Engineer: The target is a BrnT family toxin from Sphingomonadales: MEFEWNDTKCESNIAKHGIDFVRAITIWRGDVIDPAASRQMPTETRLAALGTIGDDDLVICVVYALRQGFRRIISARRARRNERRYYQDQFGHGQ

The starting antibody Fv, numbered sequentially along each chain: VH: QVQLVQSGAEVKKPGASVKVSCKASGYTFTSHAIHWVRQAPGQGLEWMGRINPKNVMTKYAPRLQDRVTMTRDTSTSTVYMELSSLRSEDTAVYYCARPTSDPDSPMGVWGQGTTVTVSS VL: DVVMTQSPLSLPVTLGQPASISCKSSQSYWEKYLKAFLNWFQQRPGQSPRRLIYKGSNRDSGVPDRFSGSGSGTDFTLKISRVEAEDVGVYYCMQNLDYPFTFGQGTRLEIK

This is the structural model for those sequences.
């Protein structure tokens, strides 16, 4: 799966959320909650995935548009408290 | 200021286990993952895995995942790496390392290394 | 596993002359992103490794400006503009994009 994004949107996302899109896409190298991974989705569908980035295991939400053969990254932000709890429940990490 | 201080050298027989400690100081212990890297004599570096001391999430190199366990003790700011079923090829210097303040800048601070010798 | 291949493995250099070390990754669909996860380490004789470069081209704190990293795709280079005696040691590239994280084999730099 390939990724693409608008560079201006990436710069805006860094300014607003402190997350570079090249970092955000690394959620797909690990345990990720992604609607497109568990069922067939139409192209152009806008979706939100949850995963972790960096050594701190920061849970983030990545919004993307599904394209044929790639994901277009729209935004990436820190997960909200309910999203973090959902992520932890799905992957069973002990505290 | 930031320091990682490892336990002393170990000599083990094949089939035994070894547990190396890495004590962190000079920063908030739970704010950074600790990585383990080993180096056999005259050889290069091999990443073994890492542990996040805040949530105890681990990632292990697939080659070692059946034999390596990483744990931590927040009360002593210490991470442990245990390698079981030792073989002669596990003879190496074992390093712990952590990232710097940049969250994706791995292994910017290193421990002094712990020599583990496995001999019959 | 992403294989990182360094060349040369042995690099004798005259003091004051430049040195260049190549690091090449195996093929990956992640390869266009690899620069952001490409790191260089120095290990002086008898010492722990020390990070020199992260994110392909960023010098770590305290690293002299004679060290520079460059490259893109699968091909990366560490350059030392003027080799000094303290630069003797082994240099490793490393990627932290894909698990397991992997190092190159190392390049031993020596003064001839």

Analyst: All structures and binding effects here are predictions rather than measurements, and may be mistaken.

Engineer: What happens with H:Asn52 to Tyr and H:Met57 to Lys in the heavy chain?

Analyst: They are expected to hurt badly. H:Asn52 hydrogen-bonds to the target's Asp57 and Asp56 backbone, while H:Met57 rests against target Asp57 and His93. The edited antibody cannot be placed reliably, so its contacts are unknown.

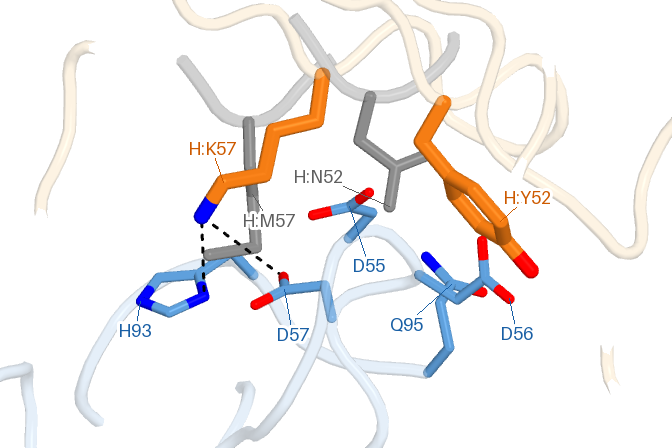
H:Asn52 to Tyr and H:Met57 to Lys, with old side chains gray, new ones orange, and target residues including Asp56, Asp57 and His93 blue. Only one of the repeated predictions is pictured each time, with dashes for its possible hydrogen bonds; some don't hold up in repeat predictions, and the text doesn't count them.

Engineer: And in the light chain, L:Tyr29 to Ala, L:Tyr33 to Lys and L:Phe37 to Met?

Analyst: Expect those to hurt. Unlike the tyrosine, L:Lys33 neither lies against target Phe3 nor bonds to its backbone. L:Met37 only grazes target Val22 and Thr26, and L:Lys32 loses its salt bridge to target Glu2. Rings probably cover this largely hydrophobic patch better than flexible chains.

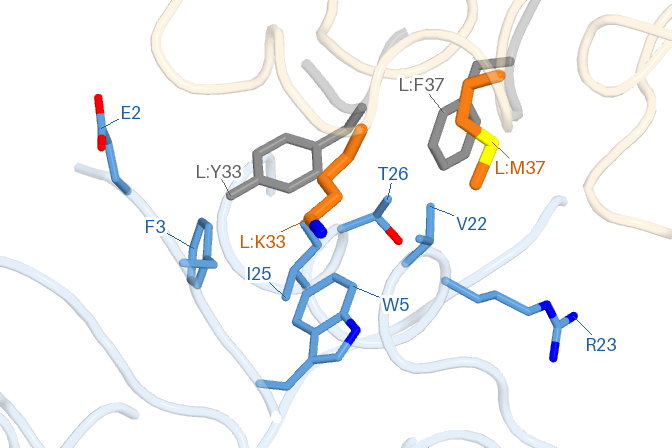
L:Tyr33 to Lys and L:Phe37 to Met, with target Phe3, Val22 and Thr26.

Engineer: How about H:Asn52 to Arg, H:Asn55 to His and L:Asn96 to Glu?

Analyst: That design is expected to hurt binding severely. It replaces the asparagine bonding to target Asp56 and Asp57, and another whose backbone bonds to target Arg29. No dependable complex emerges to show which edit matters.

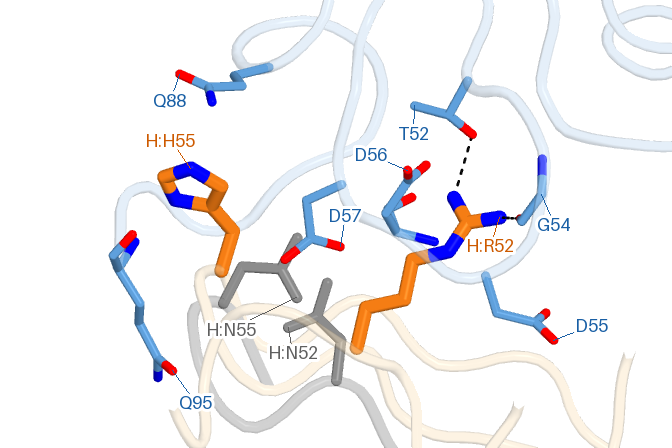
H:Asn52 to Arg and H:Asn55 to His, near target Asp55, Asp56 and Asp57.

Engineer: H:Val56 to Gly with H:Pro103 to Arg?

Analyst: Predicted binding is about unchanged, so the start stays. Both original residues only skim the target, and neither replacement holds a contact. A new salt bridge from L:Asp98 to target Arg29 may offset losses at target Asp57 and Trp28.

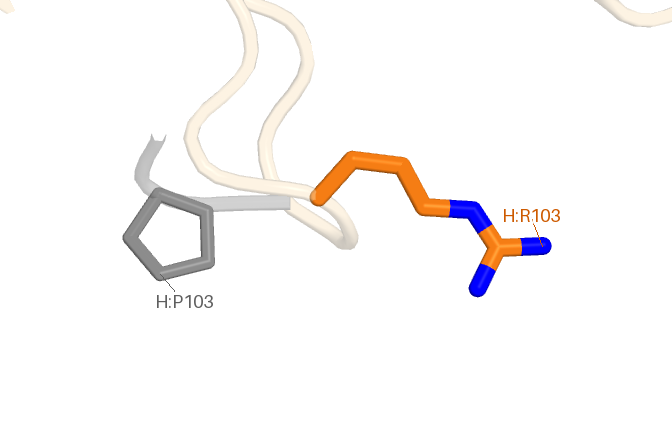
H:Pro103 to Arg, with the old binder overlaid on the new pose and no target residue near enough to draw.

Engineer: What of H:Ser31 to Phe, H:Asp104 to Ile and L:Phe37 to Tyr?

Analyst: Together they are expected to hurt greatly. Isoleucine cannot keep the salt bridge to target Arg23, and tyrosine adds a hydroxyl to the ring beside target Val22. Either might contribute, but the modelled placement is too uncertain to tell.

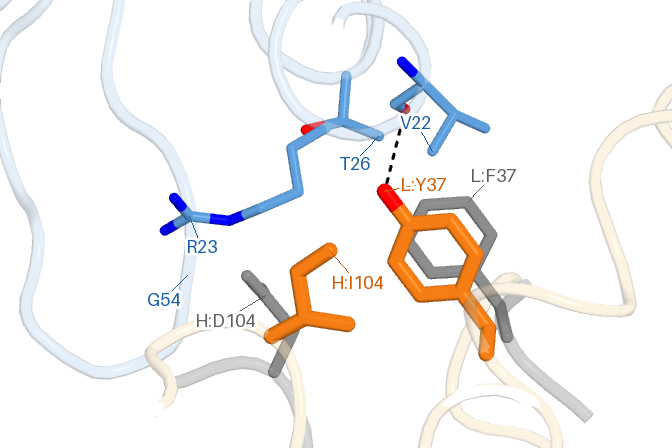
L:Phe37 to Tyr and H:Asp104 to Ile, beside target Val22, Arg23 and Thr26.

Engineer: L:Tyr29 to Met with L:Tyr33 to Lys?

Analyst: This pair is expected to hurt. L:Met29 settles against target Met1, but L:Lys33 keeps only Trp5 of the target patch formed by Phe3, Trp5, Val22 and Ile25. A charged chain seems poorly suited there.

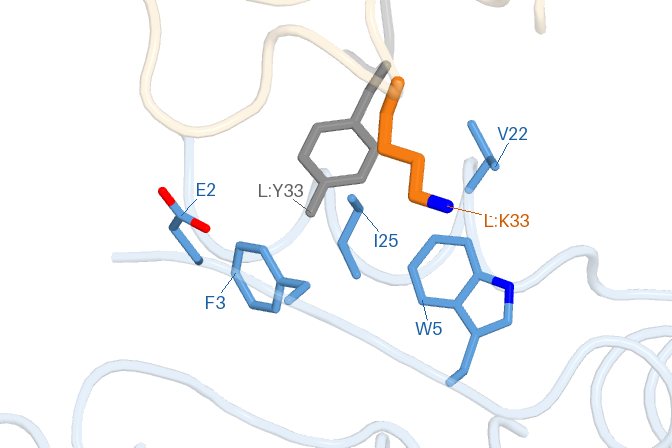
L:Tyr33 to Lys, with target Phe3, Trp5, Val22 and Ile25.

Engineer: L:Lys32 to Arg with L:Phe101 to Tyr?

Analyst: These are expected to help, and both carry forward into the best design so far. Arginine keeps the salt bridge to target Glu2. Where phenylalanine only brushes target Arg29, tyrosine contacts and hydrogen-bonds to target Asp55, which also gains a salt bridge from H:Arg50. The added hydroxyl plausibly suits that carboxylate, though neither edit is seen alone.

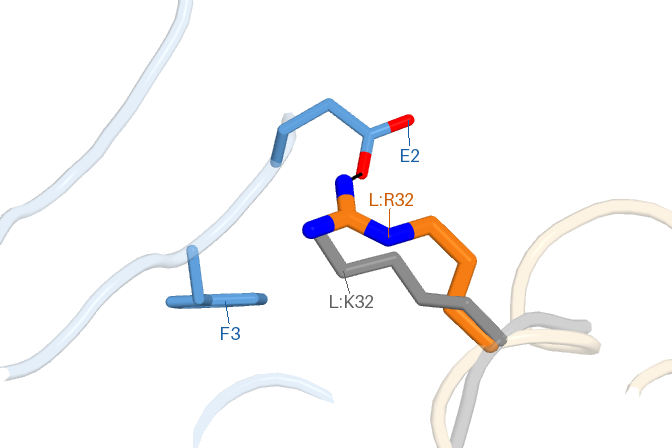
L:Lys32 to Arg, beside target Glu2 and Phe3.

Engineer: From there, H:Pro103 to Leu, L:Arg32 to Tyr and L:Asp98 to Ser?

Analyst: Expect them to hurt a great deal. In the best design so far, these positions meet target Arg23, Glu2 and Arg29 respectively, the latter two through salt bridges. Removing both charges may be costly, but there is no trustworthy structure to check.

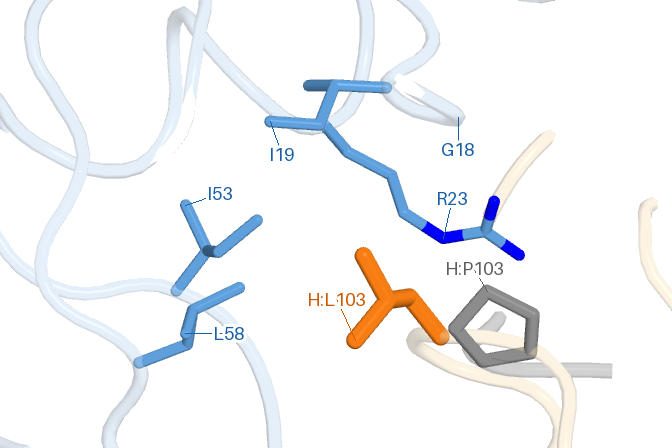
H:Pro103 to Leu, near target Ile19, Arg23 and Ile53.

Engineer: What about H:Asn52 to Glu, H:Asp104 to Ile and L:Gln27 to Gly?

Analyst: They are expected to hurt sharply. H:Glu52 gives up the asparagine's hydrogen bonds and puts a negative charge beside target Asp57, probably repelling it. H:Ile104 still touches target Arg23 but without a salt bridge, and H:His35 loses its bond to target Asp55.

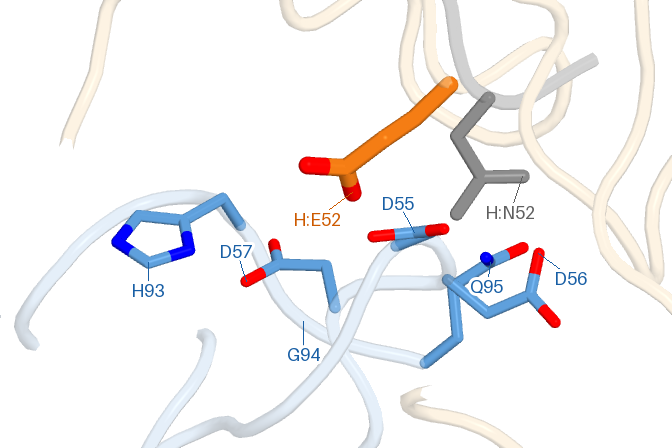
H:Asn52 to Glu, with target Asp55, Asp56 and Asp57.

Engineer: H:Asp104 to Ser and L:Asp98 to Ile?

Analyst: The prediction is that they hurt. H:Ser104 stays against target Arg23 and L:Ile98 hardly reaches target Arg29. Both salt bridges disappear, which likely outweighs the contacts regained elsewhere.

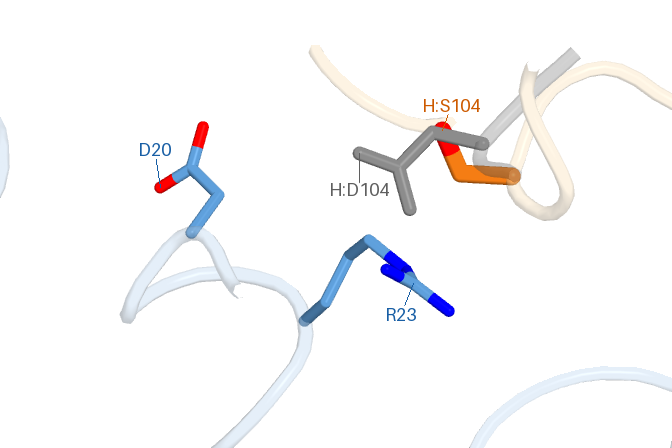
H:Asp104 to Ser, near target Asp20 and Arg23.

Engineer: How do H:Ala33 to Gly, L:Ala36 to Val and L:Tyr99 to His fare?

Analyst: That combination is expected to hurt heavily. The alanines sit against target Asp55 and Val22 respectively, and the tyrosine bonds to Asp55. The alanine sites may be sensitive to size, though without a reliable pose that is conjecture.

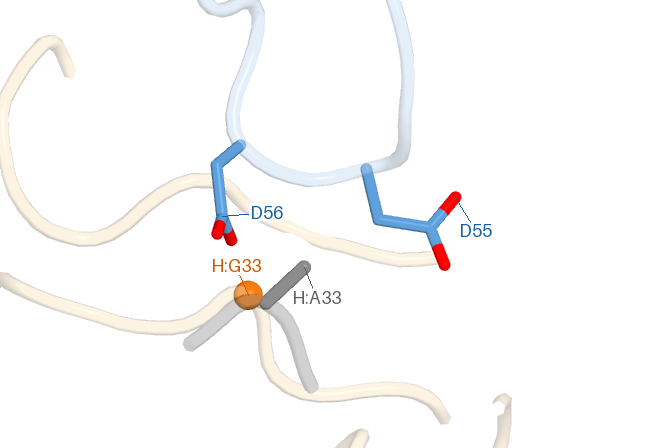
H:Ala33 to Gly, beside target Asp55 and Asp56.

Engineer: L:Trp30 to Leu with L:Asp98 to Glu?

Analyst: This is expected to hurt. Tryptophan spans target Phe3, Ile25, Thr26 and Arg29, whereas leucine, probably too small, makes no lasting contact. Glutamate keeps the charge yet loses the bridge to target Arg29, and the bridge from L:Arg32 to target Glu2 goes too.

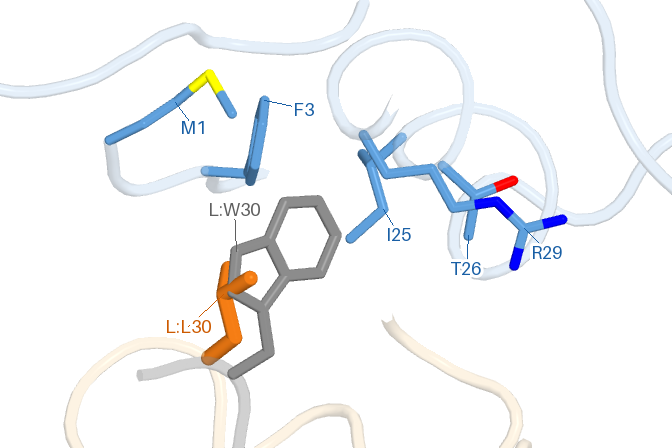
L:Trp30 to Leu, with target Phe3, Ile25, Thr26 and Arg29.

Engineer: And H:Asn55 to Val with L:Tyr33 to Leu?

Analyst: Those are also expected to hurt. Valine drops a hydrogen bond to target Asp57. Leucine retains target Val22 and Ile25 but loses Phe3 and Trp5, suggesting that hydrophobicity alone does not replace tyrosine's reach.

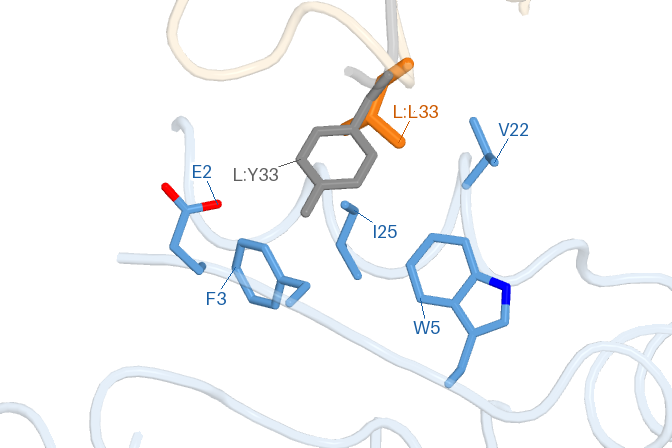
L:Tyr33 to Leu, among target Phe3, Trp5, Val22 and Ile25.

Engineer: H:Met57 to Ser, L:Trp30 to Tyr and L:Arg32 to Ile?

Analyst: Expect these to hurt severely. They shrink two side chains that lie against the target and remove the charge paired with target Glu2. Those are possible causes only, since the new complex is poorly defined.

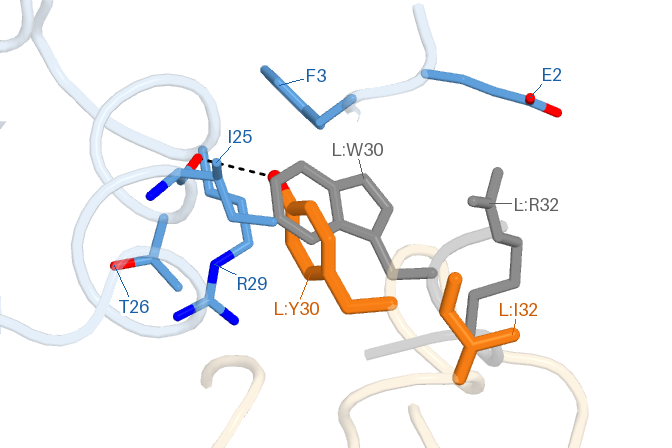
L:Trp30 to Tyr and L:Arg32 to Ile, near target Glu2, Phe3 and Ile25.

Engineer: What about H:Pro103 to Ser and L:Tyr99 to Asn?

Analyst: They are expected to help, making this the best design so far. Proline's contact with target Arg23 and tyrosine's bond to target Asp55 both vanish, and neither replacement engages steadily. The contacts do not explain the gain.

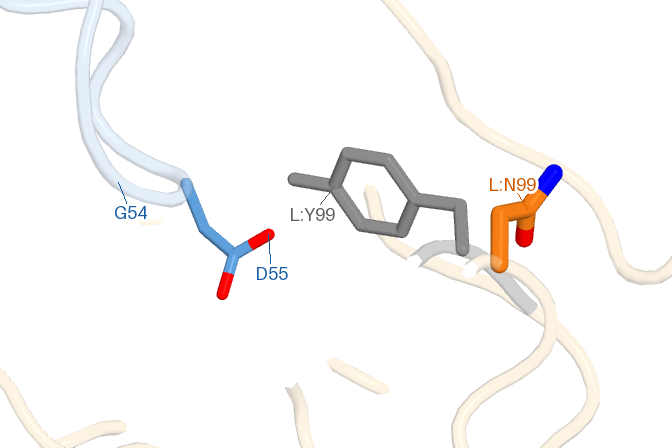
L:Tyr99 to Asn, with target Gly54 and Asp55.

Engineer: On that design, H:Asp104 to Thr, L:Tyr29 to Glu and L:Asn99 to Tyr?

Analyst: This set is expected to help, and all three carry forward. Threonine stays against target Arg23, trading the salt bridge for a hydrogen bond. L:Glu29 just reaches the oppositely charged target Arg29, and the restored L:Tyr99 bonds to target Asp55 again. H:Arg50 also gains a bond to the Asp55 backbone. This fuller polar network may be responsible, but no single edit can take the credit.

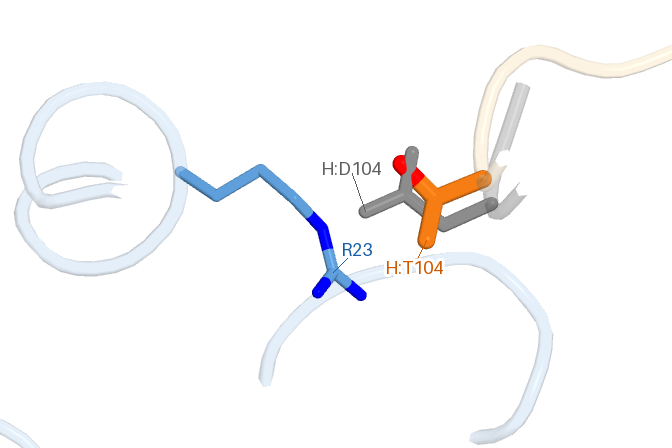
H:Asp104 to Thr, beside target Arg23.

Engineer: H:His35 to Arg with L:Tyr33 to Met?

Analyst: They are expected to hurt badly. Arginine replaces histidine's hydrogen bond to target Asp55 with a salt bridge, while methionine loses target Phe3, including the backbone bond. The new charge pair apparently cannot compensate, or arginine itself fits poorly.

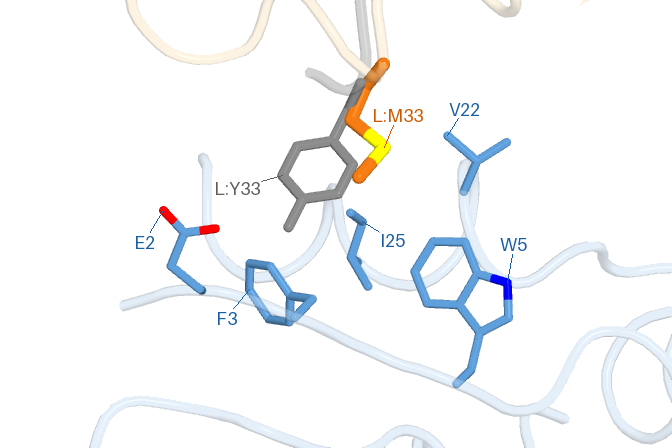
L:Tyr33 to Met, with target Phe3, Trp5, Val22 and Ile25.

Engineer: And H:Arg50 to Lys with L:Tyr33 to Phe?

Analyst: Though conservative, these are expected to hurt greatly. Lysine still bridges to target Asp57 but lets go of Asp55, which also loses its contact with H:Ala33 and its bond to H:His35. Phenylalanine covers the same patch as tyrosine but lacks the hydroxyl for the target's Phe3 backbone. Both losses may matter.

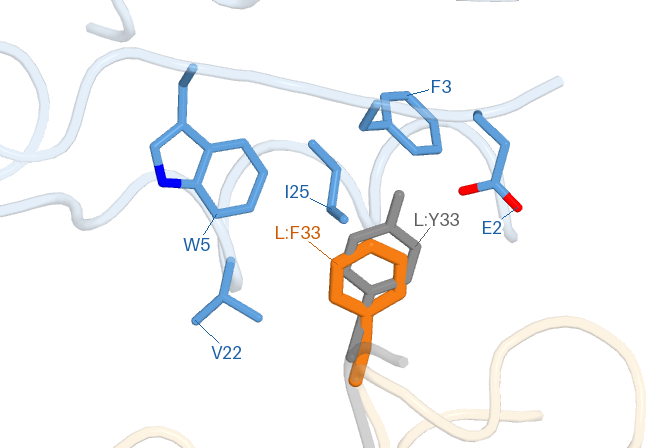
L:Tyr33 to Phe, among target Phe3, Trp5, Val22 and Ile25.

Engineer: Which design ranks highest overall?

Analyst: The one carrying H:Pro103 to Ser, H:Asp104 to Thr, L:Tyr29 to Glu, L:Lys32 to Arg and L:Phe101 to Tyr. Together these are expected to help greatly over the start, and the interface is modelled with confidence.

Its sequence is: VH: QVQLVQSGAEVKKPGASVKVSCKASGYTFTSHAIHWVRQAPGQGLEWMGRINPKNVMTKYAPRLQDRVTMTRDTSTSTVYMELSSLRSEDTAVYYCARPTSDSTSPMGVWGQGTTVTVSS VL: DVVMTQSPLSLPVTLGQPASISCKSSQSEWERYLKAFLNWFQQRPGQSPRRLIYKGSNRDSGVPDRFSGSGSGTDFTLKISRVEAEDVGVYYCMQNLDYPYTFGQGTRLEIK

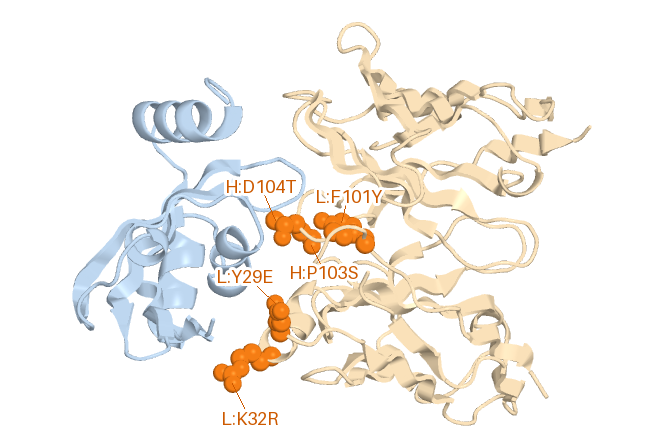
The whole final complex, with the target pale blue, the binder pale orange and side chains that differ from the start as orange spheres.

Engineer: So what does this target want from a binder?

Analyst: Around the target's acidic loop, Asp55 to Asp57, the predictions favor hydrogen-bond donors and a well-placed positive charge: H:His35, H:Arg50, H:Asn52, H:Asn55 and L:Tyr101. L:Tyr99 joins them, though one improved design does without it.

On the target's Phe3, Trp5, Val22 and Ile25 patch, they favor aromatics at L:Trp30, L:Tyr33 and L:Phe37, with the tyrosine also bonding to the backbone. Target Glu2 and Arg29 pair with the opposite charges of L:Arg32 and L:Asp98, while target Arg23 accepts the neutral, polar H:Thr104.

They disfavor acidic or bulky replacements for H:Asn52, losing the light-chain rings or the L:Tyr33 hydroxyl, and removing salt bridges with no hydrogen bond in their place. Every design combines edits, so each preference for a single position remains an inference.